The target was a DUF1990 domain-containing protein from Acidobacteriota, possibly a single domain of it, with this sequence: MFSINRPSPKQIEEFIEQSKNLALSYHPIGIAKQNPSGFAVDEASAVIGSAREAFARAKTALMNWKHFALGWVELFPQGASIEPGSDVAVLARHLGLWSLNGCRVVYAIDDEDGARFGFAYGTLTNHAECGEEIFEVSLNEREEVVYWIRAVSKPTALLARIGYPVTRSFQARFRRDSIRAMQRALGSPSPSGIGLG

The starting design was a helical minibinder of 82 residues: SLDDLTLEEFDFKDRLLLHKHLKPFKKDPKKYEKKFGVKLDPALVKEFKFYVKKTEKAVAKDPKSAEAKEYFYKAFLAVLKM

Structure prediction before any mutation:
Amino acid sequence: MFSINRPSPKQIEEFIEQSKNLALSYHPIGIAKQNPSGFAVDEASAVIGSAREAFARAKTALMNWKHFALGWVELFPQGASIEPGSDVAVLARHLGLWSLNGCRVVYAIDDEDGARFGFAYGTLTNHAECGEEIFEVSLNEREEVVYWIRAVSKPTALLARIGYPVTRSFQARFRRDSIRAMQRALGSPSPSGIGLG
Amino acid sequence: SLDDLTLEEFDFKDRLLLHKHLKPFKKDPKKYEKKFGVKLDPALVKEFKFYVKKTEKAVAKDPKSAEAKEYFYKAFLAVLKM
């Protein structure tokens, strides 16, 4: 959904309720772990902290959707679950317009050794794009806390297809700013001392 | 808000980039019908072409003007209706 004006709280609530009746716009679940033909494959990662205590804070940050605290993106409903089956609306301000897109959490990541934690969500049929995205934190052998994003996507809306380089710019900015949001959530300084947020 | 000022500067650059990519669509909408397997409403194509032309003129004069932004949004909305 695109709008000149910010959607009202009631409009956002109705959008999420309607999303419950929608299917995923892609198959199969888990496609973000693959390199499917016809999809763009994107990956980014950064060290956001160190040691077990920072990893626990990183898990909490993901559970609270802090990776969406970008200033130009909002996640609804407030306090949304990261468990599979949770429906969320992604509200973004871009090009002086508001976009509202439906997503569903499709699987969780929680290794038995307690060194990986995260989830993936996928696009619903009311989304301008088609694909799946993984958000993961891990504690590596060097005791670094790593935030990792992997996405596979293709545009579905006509405007997103015509303006694909802008779609790619938007996606790249999301990943950059999402990393910075997680670094802020953990209290780590930005890499190279440059913060854009 | 403070974020609106930063978003406005980013949006300006992306708006010009999108306008650049809307020009080939304006010139040959039939190519895009074939490429994407869609049928475009001729009235909406006409509306889109009108506002892209207005955007081009306004950007040439002052790319940061309210006029350039307004015509761009009207062209943008015409594509969204397609």

Let's look first at the site. On one side, the target offered a largely hydrophobic helical surface made of L158, L159, I162, P165 and V166, with R161 and R173 nearby. On the other lay the strand and loop segment from R93 to L97, along with F2, I4 and W72. The binder laid helix 1 across the target's H94, L95, P165 and V166. Its helix 2 covered the target's L158, R161 and I162, and its helix 4 reached from the target's L95 and G96 over to F2, I4 and L159.

All the structures here were predicted, and every effect came from comparing computed interfaces rather than from a measurement. Each mutant was built on the best design so far, which I'll call the parent, and judged against it.

We begin with F25→Y + L80→E, a pair that was expected to hurt badly. In the parent, the binder's F25 rested on the target's I162 from helix 1, while L80 in helix 4 lay against the target's F2 and L159. The mutant could not be placed on the target with confidence. Both mutations brought polar groups into hydrophobic contacts, and burying a glutamate would be especially costly, but their effects could not be separated.

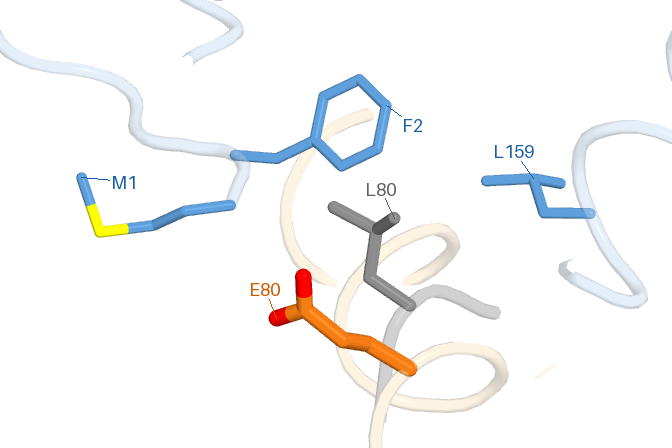
The binder's L80→E beside target M1, F2 and L159, with the old side chain in gray, the new one in orange and the target's residues in blue. The close-ups each come from a single predicted structure, whose polar contacts are dashed; some don't hold up in repeat predictions, and the text doesn't count them.

F36→Y, in helix 2, was also expected to hurt a great deal. The binder's phenylalanine had leaned on the target's L158 and R161, and with tyrosine there was no reliable pose to inspect. The two side chains differ only by a hydroxyl, so I infer that a polar group at the tip of the ring was poorly accommodated.

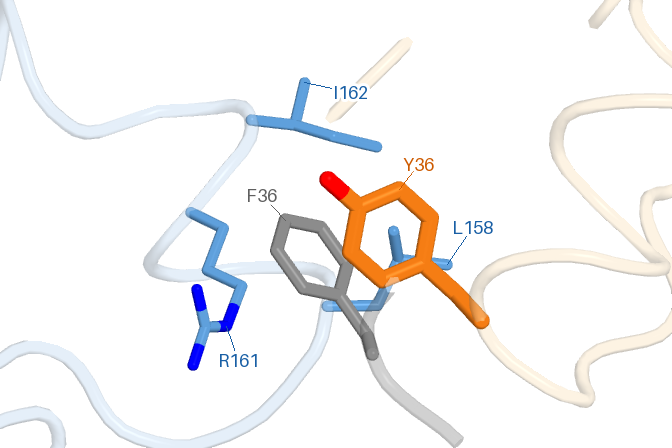
The binder's F36→Y with target L158, R161 and I162.

With D11→F in helix 1, the prediction was that binding would be severely hurt. The binder's aspartate had sat against the target's H94 and L95 and hydrogen-bonded to the backbone of L95 and G96. Phenylalanine cannot make those bonds and needs much more room. Either could explain why the mutant's position on the target became uncertain.

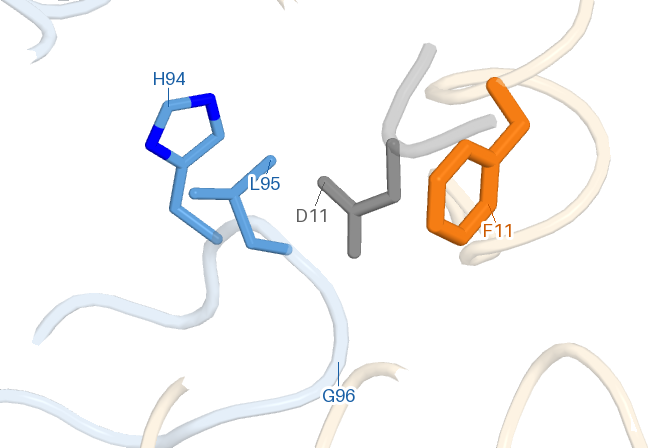
The binder's D11→F, laid onto the parent's pose, with target H94, L95 and G96.

Back in helix 2, F36→E was expected to hurt heavily. One might imagine a glutamate pairing with the target's R161, but no trustworthy complex emerged. The likely reading is that the binder needed a broad nonpolar face against the target's L158 and R161, and a negative charge was no substitute.

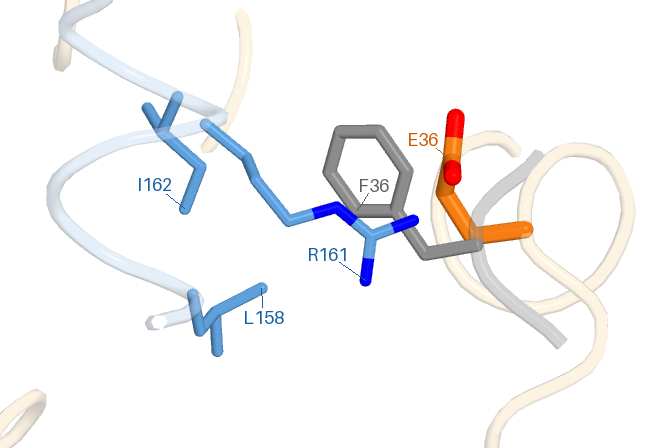
The binder's F36→E, overlaid on the parent's pose, near target L158, R161 and I162.

R15→D reversed a charge on helix 1 and was expected to hurt by a wide margin. The binder's arginine had only grazed the target's L95, and the mutant had no dependable pose, so the contacts did not explain the loss. Perhaps another acid beside the binder's own D11 and D14 unsettled the helix.

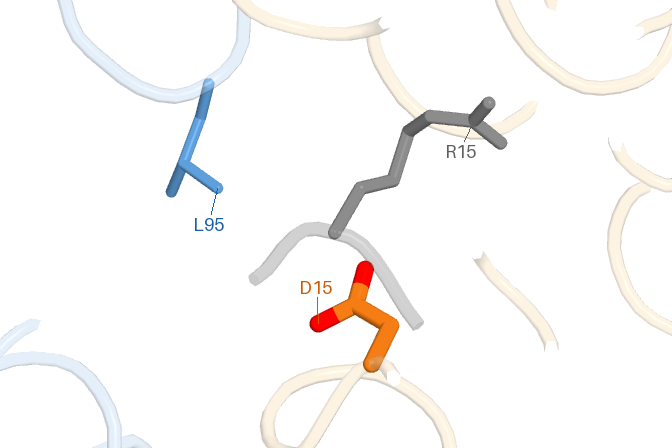
The binder's R15→D, placed on the parent's pose, next to target L95.

One turn along, L18→G was expected to hurt, though less drastically. The binder's leucine had touched both L159 and V166 of the target, and without it the docking was uncertain. Glycine leaves no side chain to cover such a patch and also makes a helix more flexible, and both may have contributed.

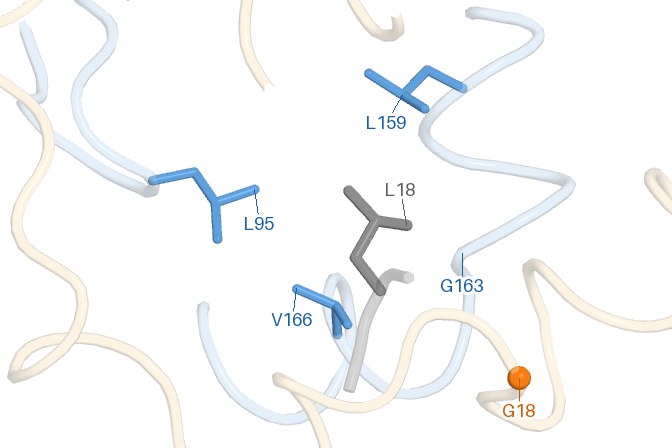
The binder's L18→G, superimposed on the parent's pose, with target L95, L159, G163 and V166.

Over in helix 4, Y73→A was expected to help greatly, and this mutant became the parent. The binder's tyrosine had pressed against the target's L95 and G96 and hydrogen-bonded to the L95 backbone. Alanine sat against the target's G96 and L97 instead, and the binder's L77 gained contacts with the target's F2 and L97. There were losses too: the binder's D11 gave up its packing against target L95 and its bond to the G96 backbone, and the binder's L18 lost target L159. My inference is that the bulky ring had kept helix 4 from settling well. Notice that a side chain could make a respectable hydrogen bond and still be worth removing.

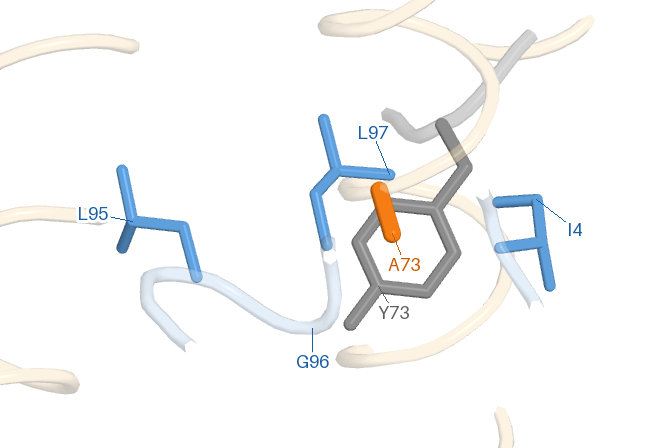
The binder's Y73→A among target I4, L95, G96 and L97.

On that new parent, the neighbouring mutation K74→A was expected to hurt sharply. The binder's lysine had just brushed the target's I4, and alanine kept no consistent contact with the target. Elsewhere, the binder's D14 lost its contact with target L95. These changes seem too small to explain the result, although the lysine's long chain or its charge may have helped to position helix 4.

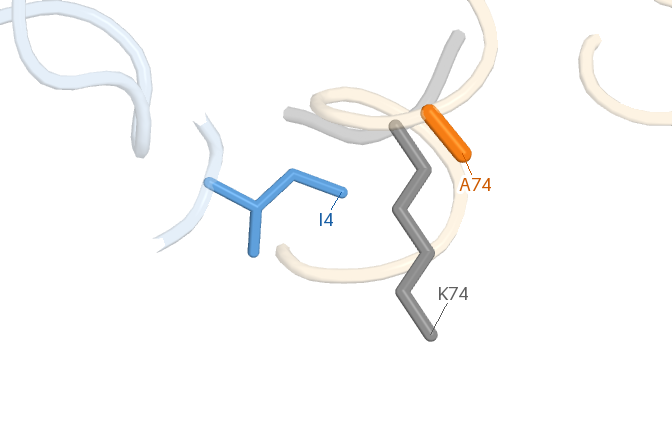
The binder's K74→A beside target I4.

The double mutant L2→F + L77→I was expected to hurt. In the binder's opening loop, phenylalanine kept the backbone hydrogen bond that leucine had made to the target's R176, and added packing against target A172, R173 and R176. In helix 4, isoleucine held on to the target's I4 and L97 but no longer reached the target's F2, and the binder's A73 lost target G96. A poorer fit of the beta-branched isoleucine may have outweighed the new loop contacts, but neither mutation was tested alone.

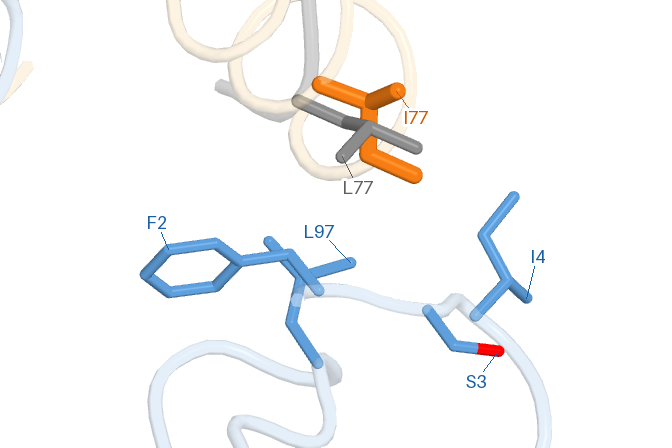
The binder's L77→I with target F2, S3, I4 and L97.

L7→S, early in helix 1, was expected to make little difference. The binder's leucine had lain against the target's W72 and R173, which serine hardly reached. Meanwhile the binder's F10 picked up target R176, and its F36 picked up target I162. Either those gains compensated or the leucine had contributed little. The parent kept L7.

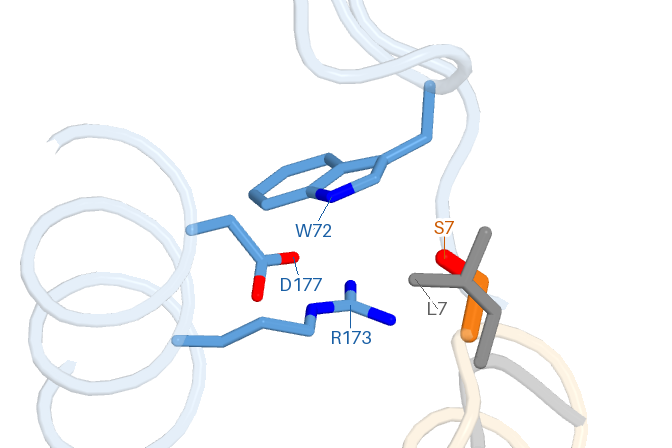
The binder's L7→S near target W72, R173 and D177.

Further along helix 1, L17→D was expected to help, and it was carried forward. Leucine had covered the target's P165 and V166, whereas aspartate only skimmed V166. The surrounding contacts shifted: the binder's R15 and L18 both gained target L95, and L18 traded target V166 for L159. The binder's D14 lost target L95, and its F76 lost target L97. Position 17 may have been at the rim, where a charge could stay in water while the helix adjusted, though the contacts alone did not make the benefit obvious.

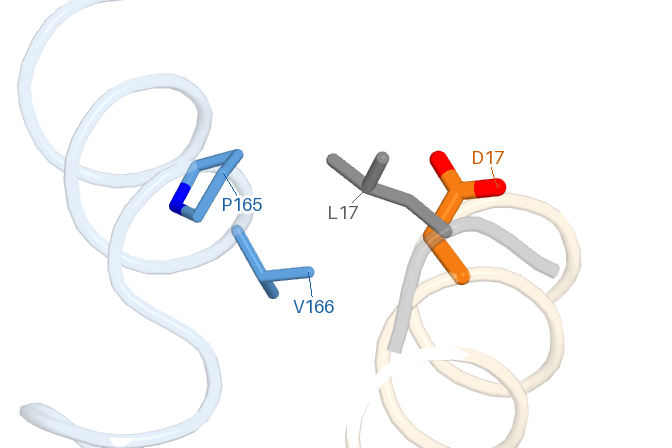
The binder's L17→D alongside target P165 and V166.

Then came D14→M + V52→F, which together were expected to help and both passed into the parent. The binder's D14 had hydrogen-bonded to the target's H94 and rested against H94 and V166. Methionine gave up that bond and lay along the target's V166, S169 and F170. The binder's F10 also reached target F170, and its D3 gained packing and a backbone hydrogen bond with target R176. Position 52, in the binder's helix 3, had no lasting contact with the target before or after. A flexible nonpolar chain plausibly suited the surface around V166 and F170, but the new phenylalanine could have acted through the binder's own fold, so the credit belongs to the pair.

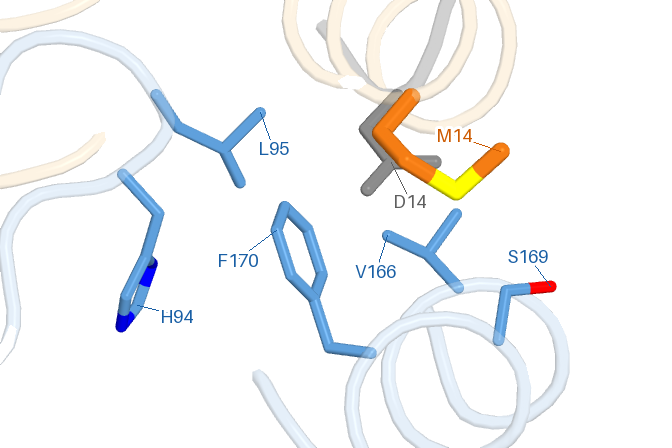
The binder's D14→M with target H94, L95, V166, S169 and F170.

In helix 4, the prediction for F76→Q was that it would help, and it too was kept. The binder's phenylalanine had contacted the target's L95, L97 and L159. Glutamine stayed against L97 and L159 and added a hydrogen bond to the backbone of L95, the same target residue that the binder's Y73 had once bonded to. Its methylene groups apparently supplied enough packing while its amide satisfied a backbone polar group. Elsewhere, the binder's F36 gained target I162, and its D3 stopped packing against target R176. The binder's K69 settled on target G96, but also came close to the like charge of target R93.

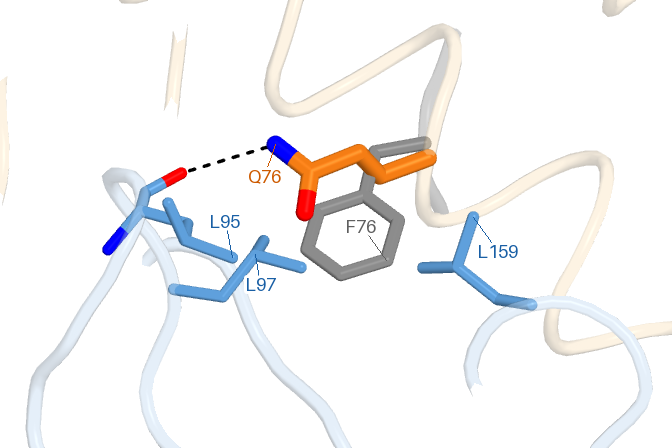
The binder's F76→Q among target L95, L97 and L159.

F36→W, in helix 2, was expected neither to help nor to hurt, and the parent stayed as it was. Tryptophan covered the target's L158, R161 and I162 just as phenylalanine had, though without the backbone hydrogen bond to R161. Taken with tyrosine and glutamate, this suggests that the position had room for a larger ring but disliked oxygen at the tip of the side chain. Bear in mind that those two were tested on an earlier parent.

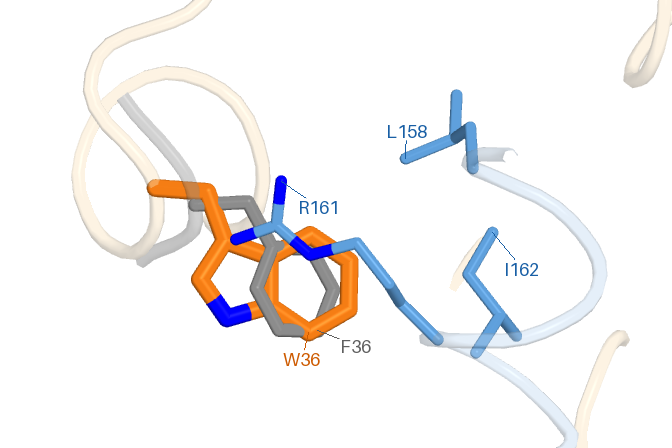
The binder's F36→W against target L158, R161 and I162.

Returning to helix 1, L22→R was expected to hurt severely. The binder's leucine had nestled against the target's L159 and I162, and arginine made only glancing contact with them. The binder's L18 also lost target L159, its H21 lost target G163, and its F36 lost the backbone bond to target R161. New contacts from the binder's D3 to target R176, and from its F72 to target L95, did not make up for this. A charge on that hydrophobic patch probably disturbed the packing all around it.

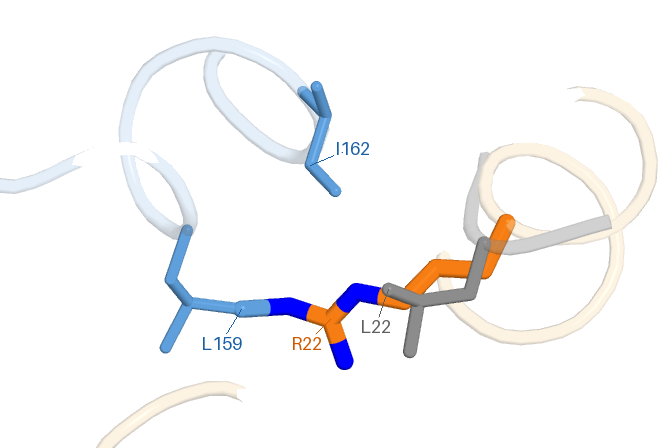
The binder's L22→R facing target L159 and I162.

No real change was expected from V38→K, in the loop after helix 2, and it was not kept. The binder's valine had lightly touched the target's R161, while lysine made no stable contact. Nearby, the binder's F36 lost target I162 and its backbone bond to target R161. Position 38 was presumably exposed enough for a charge to point into water.

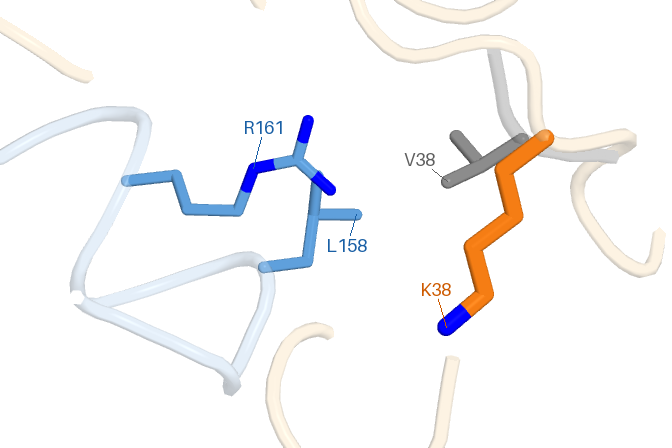
The binder's V38→K near target L158 and R161.

A73→G, in helix 4, was expected to be about neutral, so alanine stayed. The binder's methyl group had rested on the target's L97, and glycine was only marginally in touch with target I4 and L97. This supports the idea that the earlier gain came from removing the tyrosine's bulk, more than from any contact that alanine made.

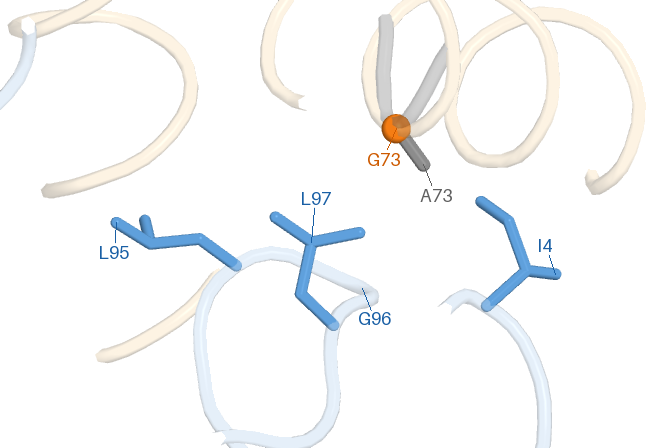
The binder's A73→G with target I4, L95, G96 and L97.

In helix 3, F50→K was expected to leave binding much as it was, and it was not adopted. Neither side chain engaged the target in a sustained way, which probably explains why so large a chemical change mattered so little.

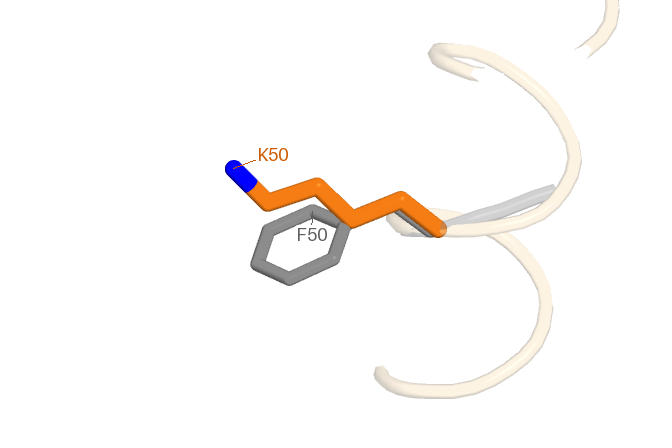
The binder's F50→K, with no target residue close enough to be drawn.

The best design overall therefore carried D14→M + L17→D + V52→F + Y73→A + F76→Q. It was predicted to be far better than the start, and its interface was modelled with confidence. Here is its sequence: SLDDLTLEEFDFKMRLDLHKHLKPFKKDPKKYEKKFGVKLDPALVKEFKFYFKKTEKAVAKDPKSAEAKEYFAKAQLAVLKM

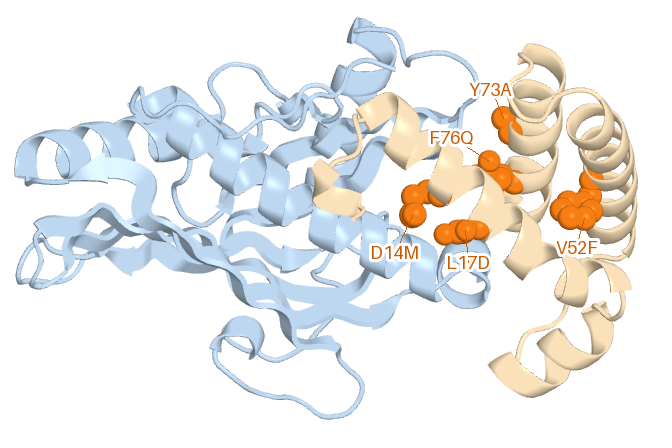
The whole final complex, with the target in pale blue, the binder in pale orange and the side chains that differ from the start as orange spheres.

So what did this target want from a binder? The predictions favored hydrophobic cover over the target's L158, L159 and I162, with leucines at binder positions 18 and 22 and phenylalanine or tryptophan at 36. The binder's F25, Y32, V79, L80 and M82 extended that cover, and its L77 reached the target's F2, I4 and L97, although none of these was tested alone. Methionine at binder position 14, lying with F10 against the target's S169 and F170, was favored in company with F52.

At the target's loop around L95, the predictions favored polar partners for the backbone and little crowding. On the binder, that meant aspartate at 11, glutamine at 76, and alanine or glycine at 73. They also preferred aspartate to leucine at 17, and favored keeping R15 and K74 for reasons the contacts left unclear. Binder positions 7, 38 and 50 each tolerated the polar residue tried there.

What the predictions advised against was a bulky ring at binder position 11 or 73, glycine at 18, tyrosine at 36, and a charge facing the target's hydrophobic helical patch, such as arginine at 22 or glutamate at 36.